The target is a DUF4154 domain-containing protein from Sphingomonas.

Target sequence: MSRRFALWLLPIALLAPALARAQGASETAVEAAFLAKFGAYVTWPGGGGPIVICAVGRDVLGDALDRATAGQQIDGRGLVVRKLDSVDRNSGCTIAYIAGSPRQSVSAALAALRSAPVLTVTDSRWSSARGMIHFQIANDRVRFHIDDKAAAESGLGISSKLLALALSVRPRSGR

Starting binder sequence: SEEEKAKGKAFLNYIQFMLDITFDSEQDFKDIYNLIVKYLKELGEKFGLVLDEEELEKMTPKEQYEYLKKFSEKLDEVIQQ

The predicted pose of the binder on its target:
């Protein structure tokens, strides 16, 4: 009476959850949470309508930004995610997270948005070019630098609460 | 030292801000929970305040948020002494 190879029926999928997950997922979630909340700490000229968060260039945030913004509001304004390959001042962005791509470098995107009322956000992992907020991983922590002068030149206000958390602040000149 | 207290306070302010930006989103809190616990554990150890990870694991996300917020407030008091 010969039967059977029971050991060969073990599902391979049970070994898939082992710890290959990158630390970048947690840093990405922190950045997405900041992006979803910046509207509470930044003031734009004008107002009204949704807060449009543009993810520009390579899709380095993936689903994290969608999760952070789902069902959220800031002062009655809904959050809208828009994924763009390139950006300019007519793209309708309130906030632009700029990762860059072969079509448009981070520097080119920043130049295209110069003096527009758009909060520009960059990350040292993708470029040394700095928007108004520049994320940096320092000692395993997601930190950021703020260019408050560039924000002022675009008519944006950044709350002192957010400024106080920055690694460095380029101050508004003429004060 | 005064320098270590200042650095600890700055880091604690950052952690408290991370908690605050997740206040109204259970999913945002769940996504960054492990980082917040890691940071508060490291900072607490420097200032002699121990975070109860076993108790946190038994809690709902809302209870975890309130525990971590309360822990951060206690840590703020300890750092200022």
């Amino acid at each position: 009476m010969s039967r059977r190879f029971a050991l060969w029926l073990l599902p391979i999928a049970l070994l898939a959850p082992a710890l290959a997950r990158a630390q970048g997922a947690s840093e990405t979630a922190v950045e997405a949470a900041f992006l979803a909340k910046f509207g509470a700490y930044v003031t734009w000229p004008g107002g009204g309508g949704p807060i449009v968060i543009c993810a520009v260039g390579r899709d380095v945030l993936g689903d994290a930004l969608d999760r952070a913004t789902a069902g959220q509001q800031i002062d009655g304004r809904g959050l809208v995610v828009r994924k763009l390959d390139s950006v300019d001042r007519n793209s309708g962005c309130t906030i632009a997270y700029i990762a860059g791509s072969p079509r448009q470098s981070v520097s080119a995107a920043l130049a295209a948005l110069r003096s527009a009322p758009v909060l520009t956000v960059t990350d040292s992992r993708w470029s040394s070019a700095r928007g108004m907020i520049h994320f940096q991983i320092a000692n395993d922590r997601v930190r950021f630098h703020i260019d408050d002068k560039a924000a002022a030149e675009s008519g944006l206000g950044i709350s002192s609460k957010l400024l106080a958390l920055a690694l460095s602040v380029r101050p508004r000149s003429g004060r | 030292s005064e320098e270590e207290k200042a650095k600890g306070k700055a880091f604690l302010n950052y952690i408290q801000f991370m908690l605050d930006i997740t206040f109204d989103s259970e999913q945002d809190f769940k996504d960054i929970y492990n980082l917040i616990v890691k940071y508060l554990k490291e900072l607490g150890e420097k200032f002699g305040l121990v975070l109860d990870e076993e108790e946190l694991e038994k809690m709902t996300p809302k209870e975890q948020y309130e525990y971590l917020k309360k822990f951060s407030e206690k840590l703020d008091e300890v750092i200022q002494q």

None of these binders has been made or tested; all structures and binding effects are computed predictions.

## Mutant 1: F11Y

Would you expect F11Y to help this binder engage the target?

Result: No, predicted engagement seems unaffected. Phe11, in the binder's first helix, rests against target Arg141. Tyrosine keeps that contact and adds a hydrogen bond to the arginine, without evident benefit. The starting design remains the template, the best design so far and the basis for the next swap.

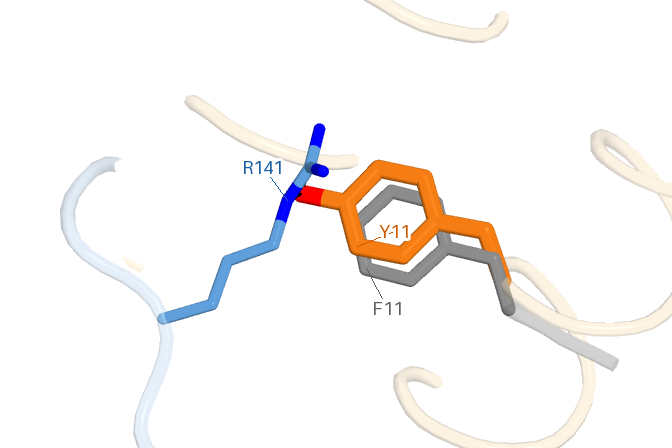
F11Y beside target Arg141, with the old side chain gray, the new one orange and target residues blue. Each close-up shows one of several predicted models, with close polar atoms joined by dashes; the text counts only contacts that most of the models share.

## Mutant 2: D20P

Is D20P predicted to improve on the template?

Result: No, it is a large step backward. Binder Asp20 has no consistent target contact in this template, yet the mutant cannot be placed reliably on the target. Proline lacks a backbone amide hydrogen and probably distorts the first helix, which carries much of the interface.

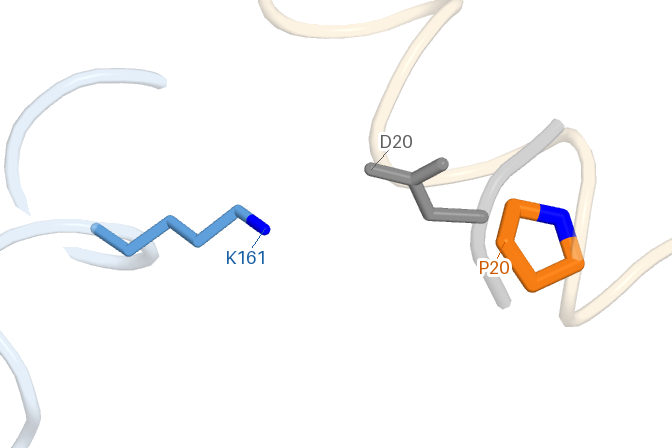
D20P laid onto the template's pose, with target Lys161.

## Mutant 3: L49K

Would L49K disrupt binding to the target?

Result: No, predicted binding looks undisturbed. Position 49 lies in a binder loop, where neither the hydrophobic leucine nor the charged lysine keeps in touch with the target. Leu49 stays.

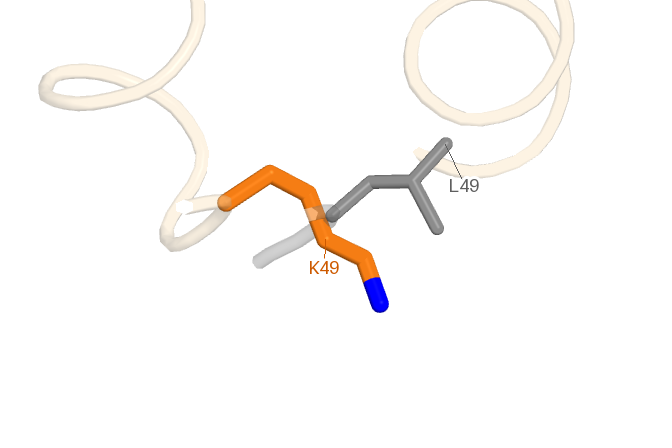
L49K, with no target residue close enough to draw.

## Mutant 4: F17M

Should F17M help the binder engage the target?

Result: No, it is expected to hinder engagement. Phe17, in the binder's first helix, sits against target Phe34, Tyr41 and Leu165. With methionine, the bound arrangement becomes uncertain. A flexible chain probably fills this aromatic, hydrophobic patch less well than a flat ring.

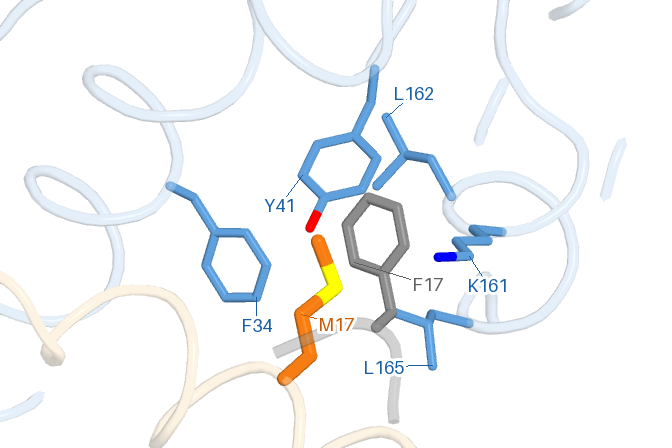
F17M among target Phe34, Tyr41, Lys161, Leu162 and Leu165.

## Mutant 5: E53F

Is the E53F mutant a predicted improvement on the template?

Result: No, the two are roughly equal. Glu53, in the binder's third helix, makes no lasting target contact, and phenylalanine finds no partner there either. The swap is left out.

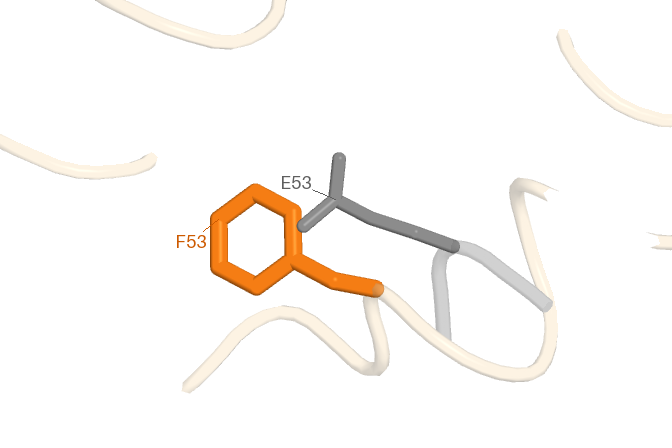
E53F, with no target residue in drawing range.

## Mutant 6: E57D

Would E57D disrupt binding?

Result: No, modelled binding looks unchanged. This swap, also in the binder's third helix, shortens the side chain and keeps its negative charge. Neither version engages the target consistently, and Glu57 stays.

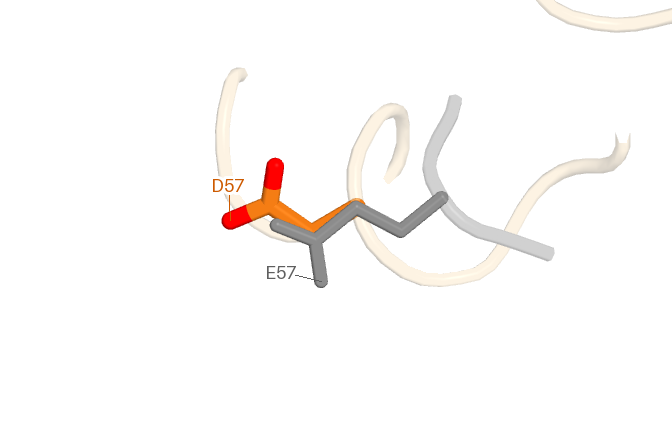
E57D, with no target residue near enough to show.

## Mutant 7: L35F

Would you expect L35F to help engagement?

Result: No, predicted engagement is about the same. Leu35, in the binder's second helix, touches target Ser26, and the larger phenylalanine also reaches Glu27, Val30 and Asp140. Meanwhile, binder Lys38 trades its salt bridge to target Asp140 for simple packing. The gain and loss may cancel, and the template keeps leucine.

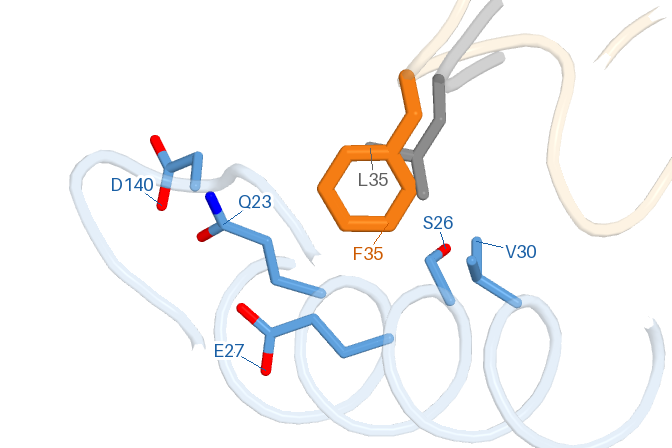
L35F with target Gln23, Ser26, Glu27, Val30 and Asp140.

## Mutant 8: F17L

Is F17L predicted to do better than the template?

Result: No, it is a long step backward. Without the binder's ring against target Phe34, Tyr41 and Leu165, no dependable complex emerges. Leucine is hydrophobic but shorter and branched, which suggests, as methionine does, that hydrophobicity alone is not enough here.

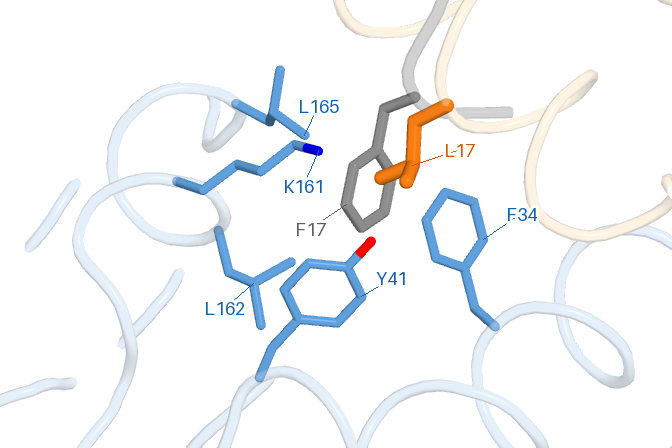
F17L among target Phe34, Tyr41, Lys161, Leu162 and Leu165.

## Mutant 9: F17Y

Would F17Y disrupt binding to the target?

Result: Yes, predicted binding is severely disrupted. Tyrosine retains the ring, yet the binder's placement becomes unreliable. Its hydroxyl may crowd the patch around target Phe34, Tyr41 and Leu165, or be buried without a hydrogen-bond partner. Together, the swaps here point to a close fit for binder Phe17, which stays.

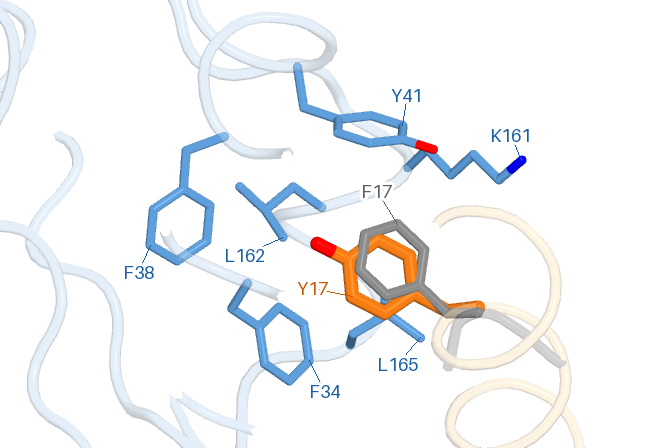
F17Y laid onto the template's pose, with target Phe34, Phe38, Tyr41, Lys161, Leu162 and Leu165.

## Mutant 10: D31E

Would you expect D31E to help the binder engage?

Result: Yes, it is predicted to help. Asp31, in the binder's second helix, touches target Ala29 and forms a salt bridge with Arg67. Glutamate keeps the bridge and lies against Arg67 instead of Ala29, so its extra reach may suit the charge pair better. Elsewhere, binder Tyr14 gains contact with target Arg141, while binder Met18 loses target Val30. This mutant becomes the template.

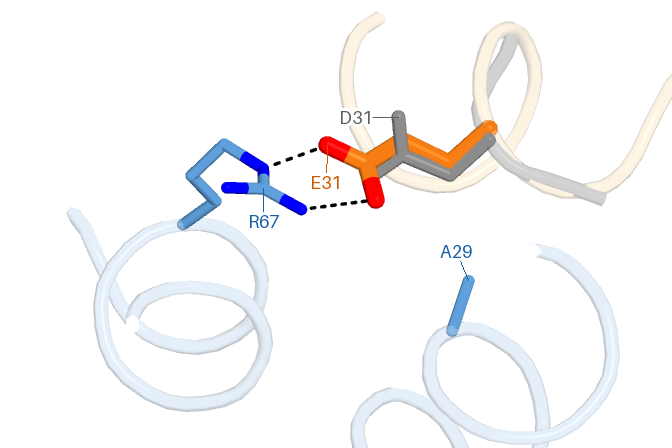
D31E with target Ala29 and Arg67.

## Mutant 11: E31W

Is E31W predicted to improve on the new template?

Result: No, it is a major step backward. Bulky, neutral tryptophan cannot reproduce the salt bridge from binder Glu31 to target Arg67. That is a plausible cause, though the mutant's position on the target is too uncertain to assign contacts.

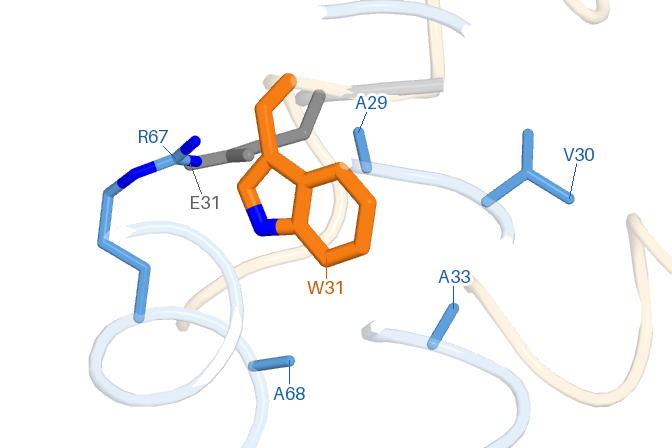
E31W with target Ala29, Val30, Ala33, Arg67 and Ala68.

## Mutant 12: S25N

Would S25N disrupt binding?

Result: No, it enhances predicted binding. Ser25, in the loop after the binder's first helix, only grazes target Gln72. Asparagine settles against Gln72 and hydrogen-bonds to the backbone of target Ala68. Its longer amide side chain seems to span a gap that serine cannot, and the swap joins the template.

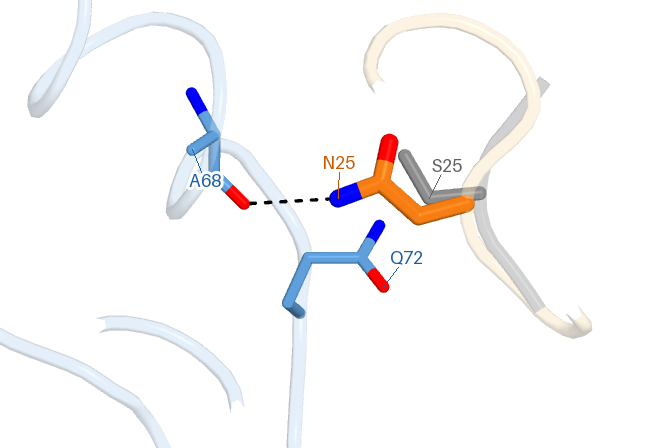
S25N with target Ala68 and Gln72.

## Mutant 13: D28T

Should D28T help the binder engage the target?

Result: Yes, it is expected to help greatly. Asp28, in the binder's second helix, lies against target Ala33 and Ala68, while threonine keeps only Ala33. The contacts alone do not explain the gain. Possibly a neutral, methyl-bearing side chain is easier to bury against alanine than a charged one. D28T is carried forward.

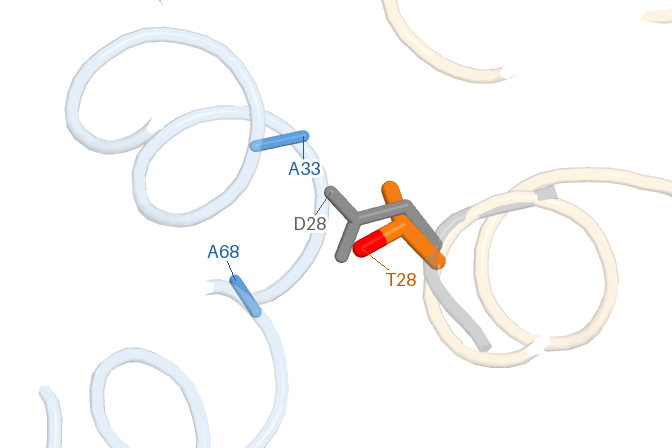
D28T with target Ala33 and Ala68.

## Mutant 14: Q80N

Is Q80N a predicted improvement on the template?

Result: No, it is roughly equal. Neither amide at position 80, in the binder's fourth helix, holds a target contact. The salt bridge between binder Asp24 and target Lys37 disappears at no apparent cost. The template keeps Gln80.

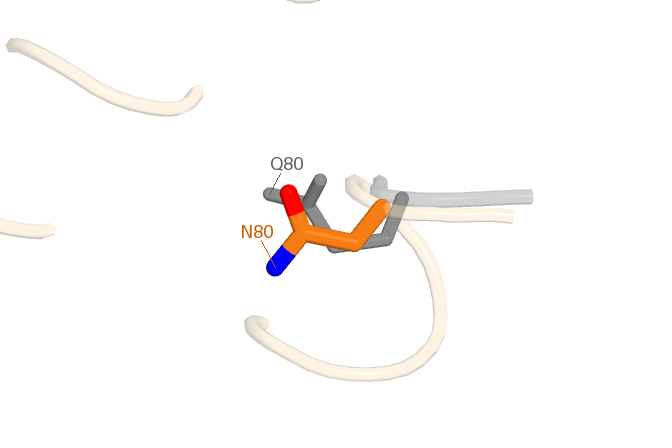
Q80N, with no target residue close enough to appear.

## Mutant 15: I21L

Would I21L disrupt binding to the target?

Result: Yes, modelled binding is badly disrupted. Ile21, in the binder's first helix, nestles against target Ala33, Phe34 and Lys37, and leucine meets the same residues. However, a salt bridge that the template now makes between binder Asp20 and target Lys161 is lost. Moving the side chain's branch point may shift how the helix sits, though the contacts do not establish this. Ile21 stays.

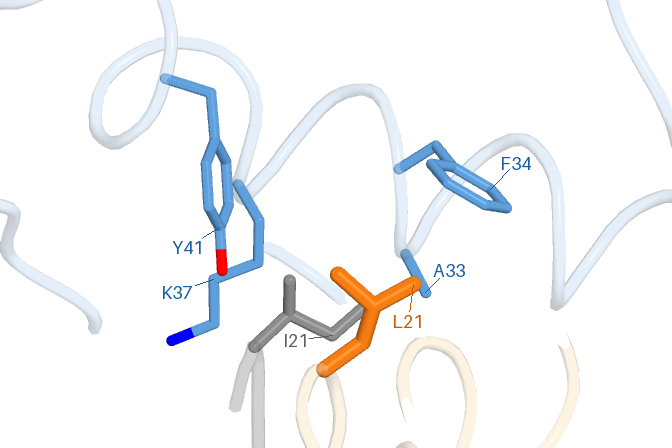
I21L with target Ala33, Phe34, Lys37 and Tyr41.

## Mutant 16: E31W

Would you expect E31W to help engagement now that the template includes S25N and D28T?

Result: No, it is predicted to hinder engagement greatly. This time binder Trp31 finds a place against target Ala29, Ala64 and Arg67, but that packing apparently cannot replace the salt bridge to Arg67. Binder Asp24 also loses its bridge to target Lys37, although Q80N suggests that this matters little by itself.

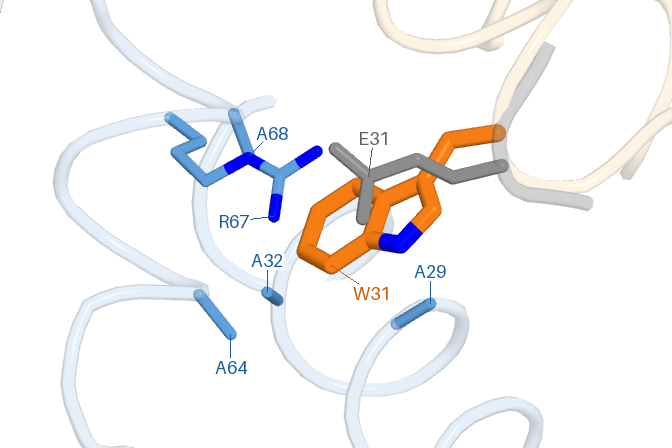
E31W with target Ala29, Ala32, Ala64, Arg67 and Ala68.

## What this target wants

The best design carries S25N+D28T+D31E and is predicted to be far better than the start.

Final binder sequence: SEEEKAKGKAFLNYIQFMLDITFDNEQTFKEIYNLIVKYLKELGEKFGLVLDEEELEKMTPKEQYEYLKKFSEKLDEVIQQ

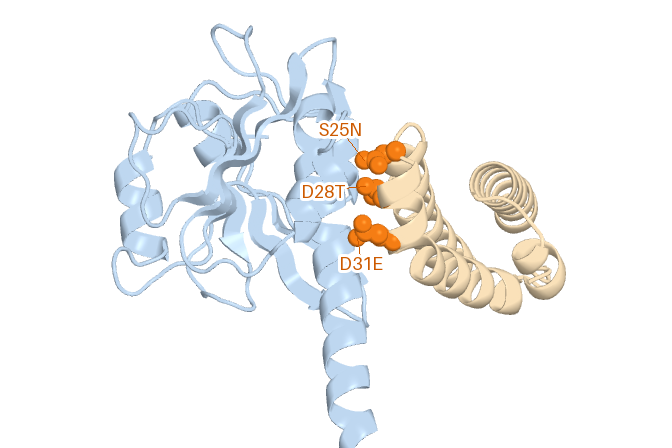
The final complex, with the target pale blue, the binder pale orange and side chains that differ from the start as orange spheres.

The predictions favor a closely fitted hydrophobic face on the binder's first helix: phenylalanine at 17 against target Phe34, Tyr41, Leu162 and Leu165, and isoleucine at 21 against target Ala33, Phe34 and Lys37. Binder Met18 and Ile32 add packing, while binder Tyr14 and Tyr39 hydrogen-bond to the target backbone at Val142 and Asp140, respectively. No swap tests those supporting residues.

Beside that face, the predictions favor asparagine at binder position 25 to reach the backbone of target Ala68, threonine over aspartate at 28 beside target Ala33, and glutamate at 31 to pair with target Arg67.

They argue against proline at binder position 20, tryptophan at 31, and even conservative swaps at 17 or 21. Extra contacts at 11 or 35, like the swaps away from the interface, bring no clear predicted gain.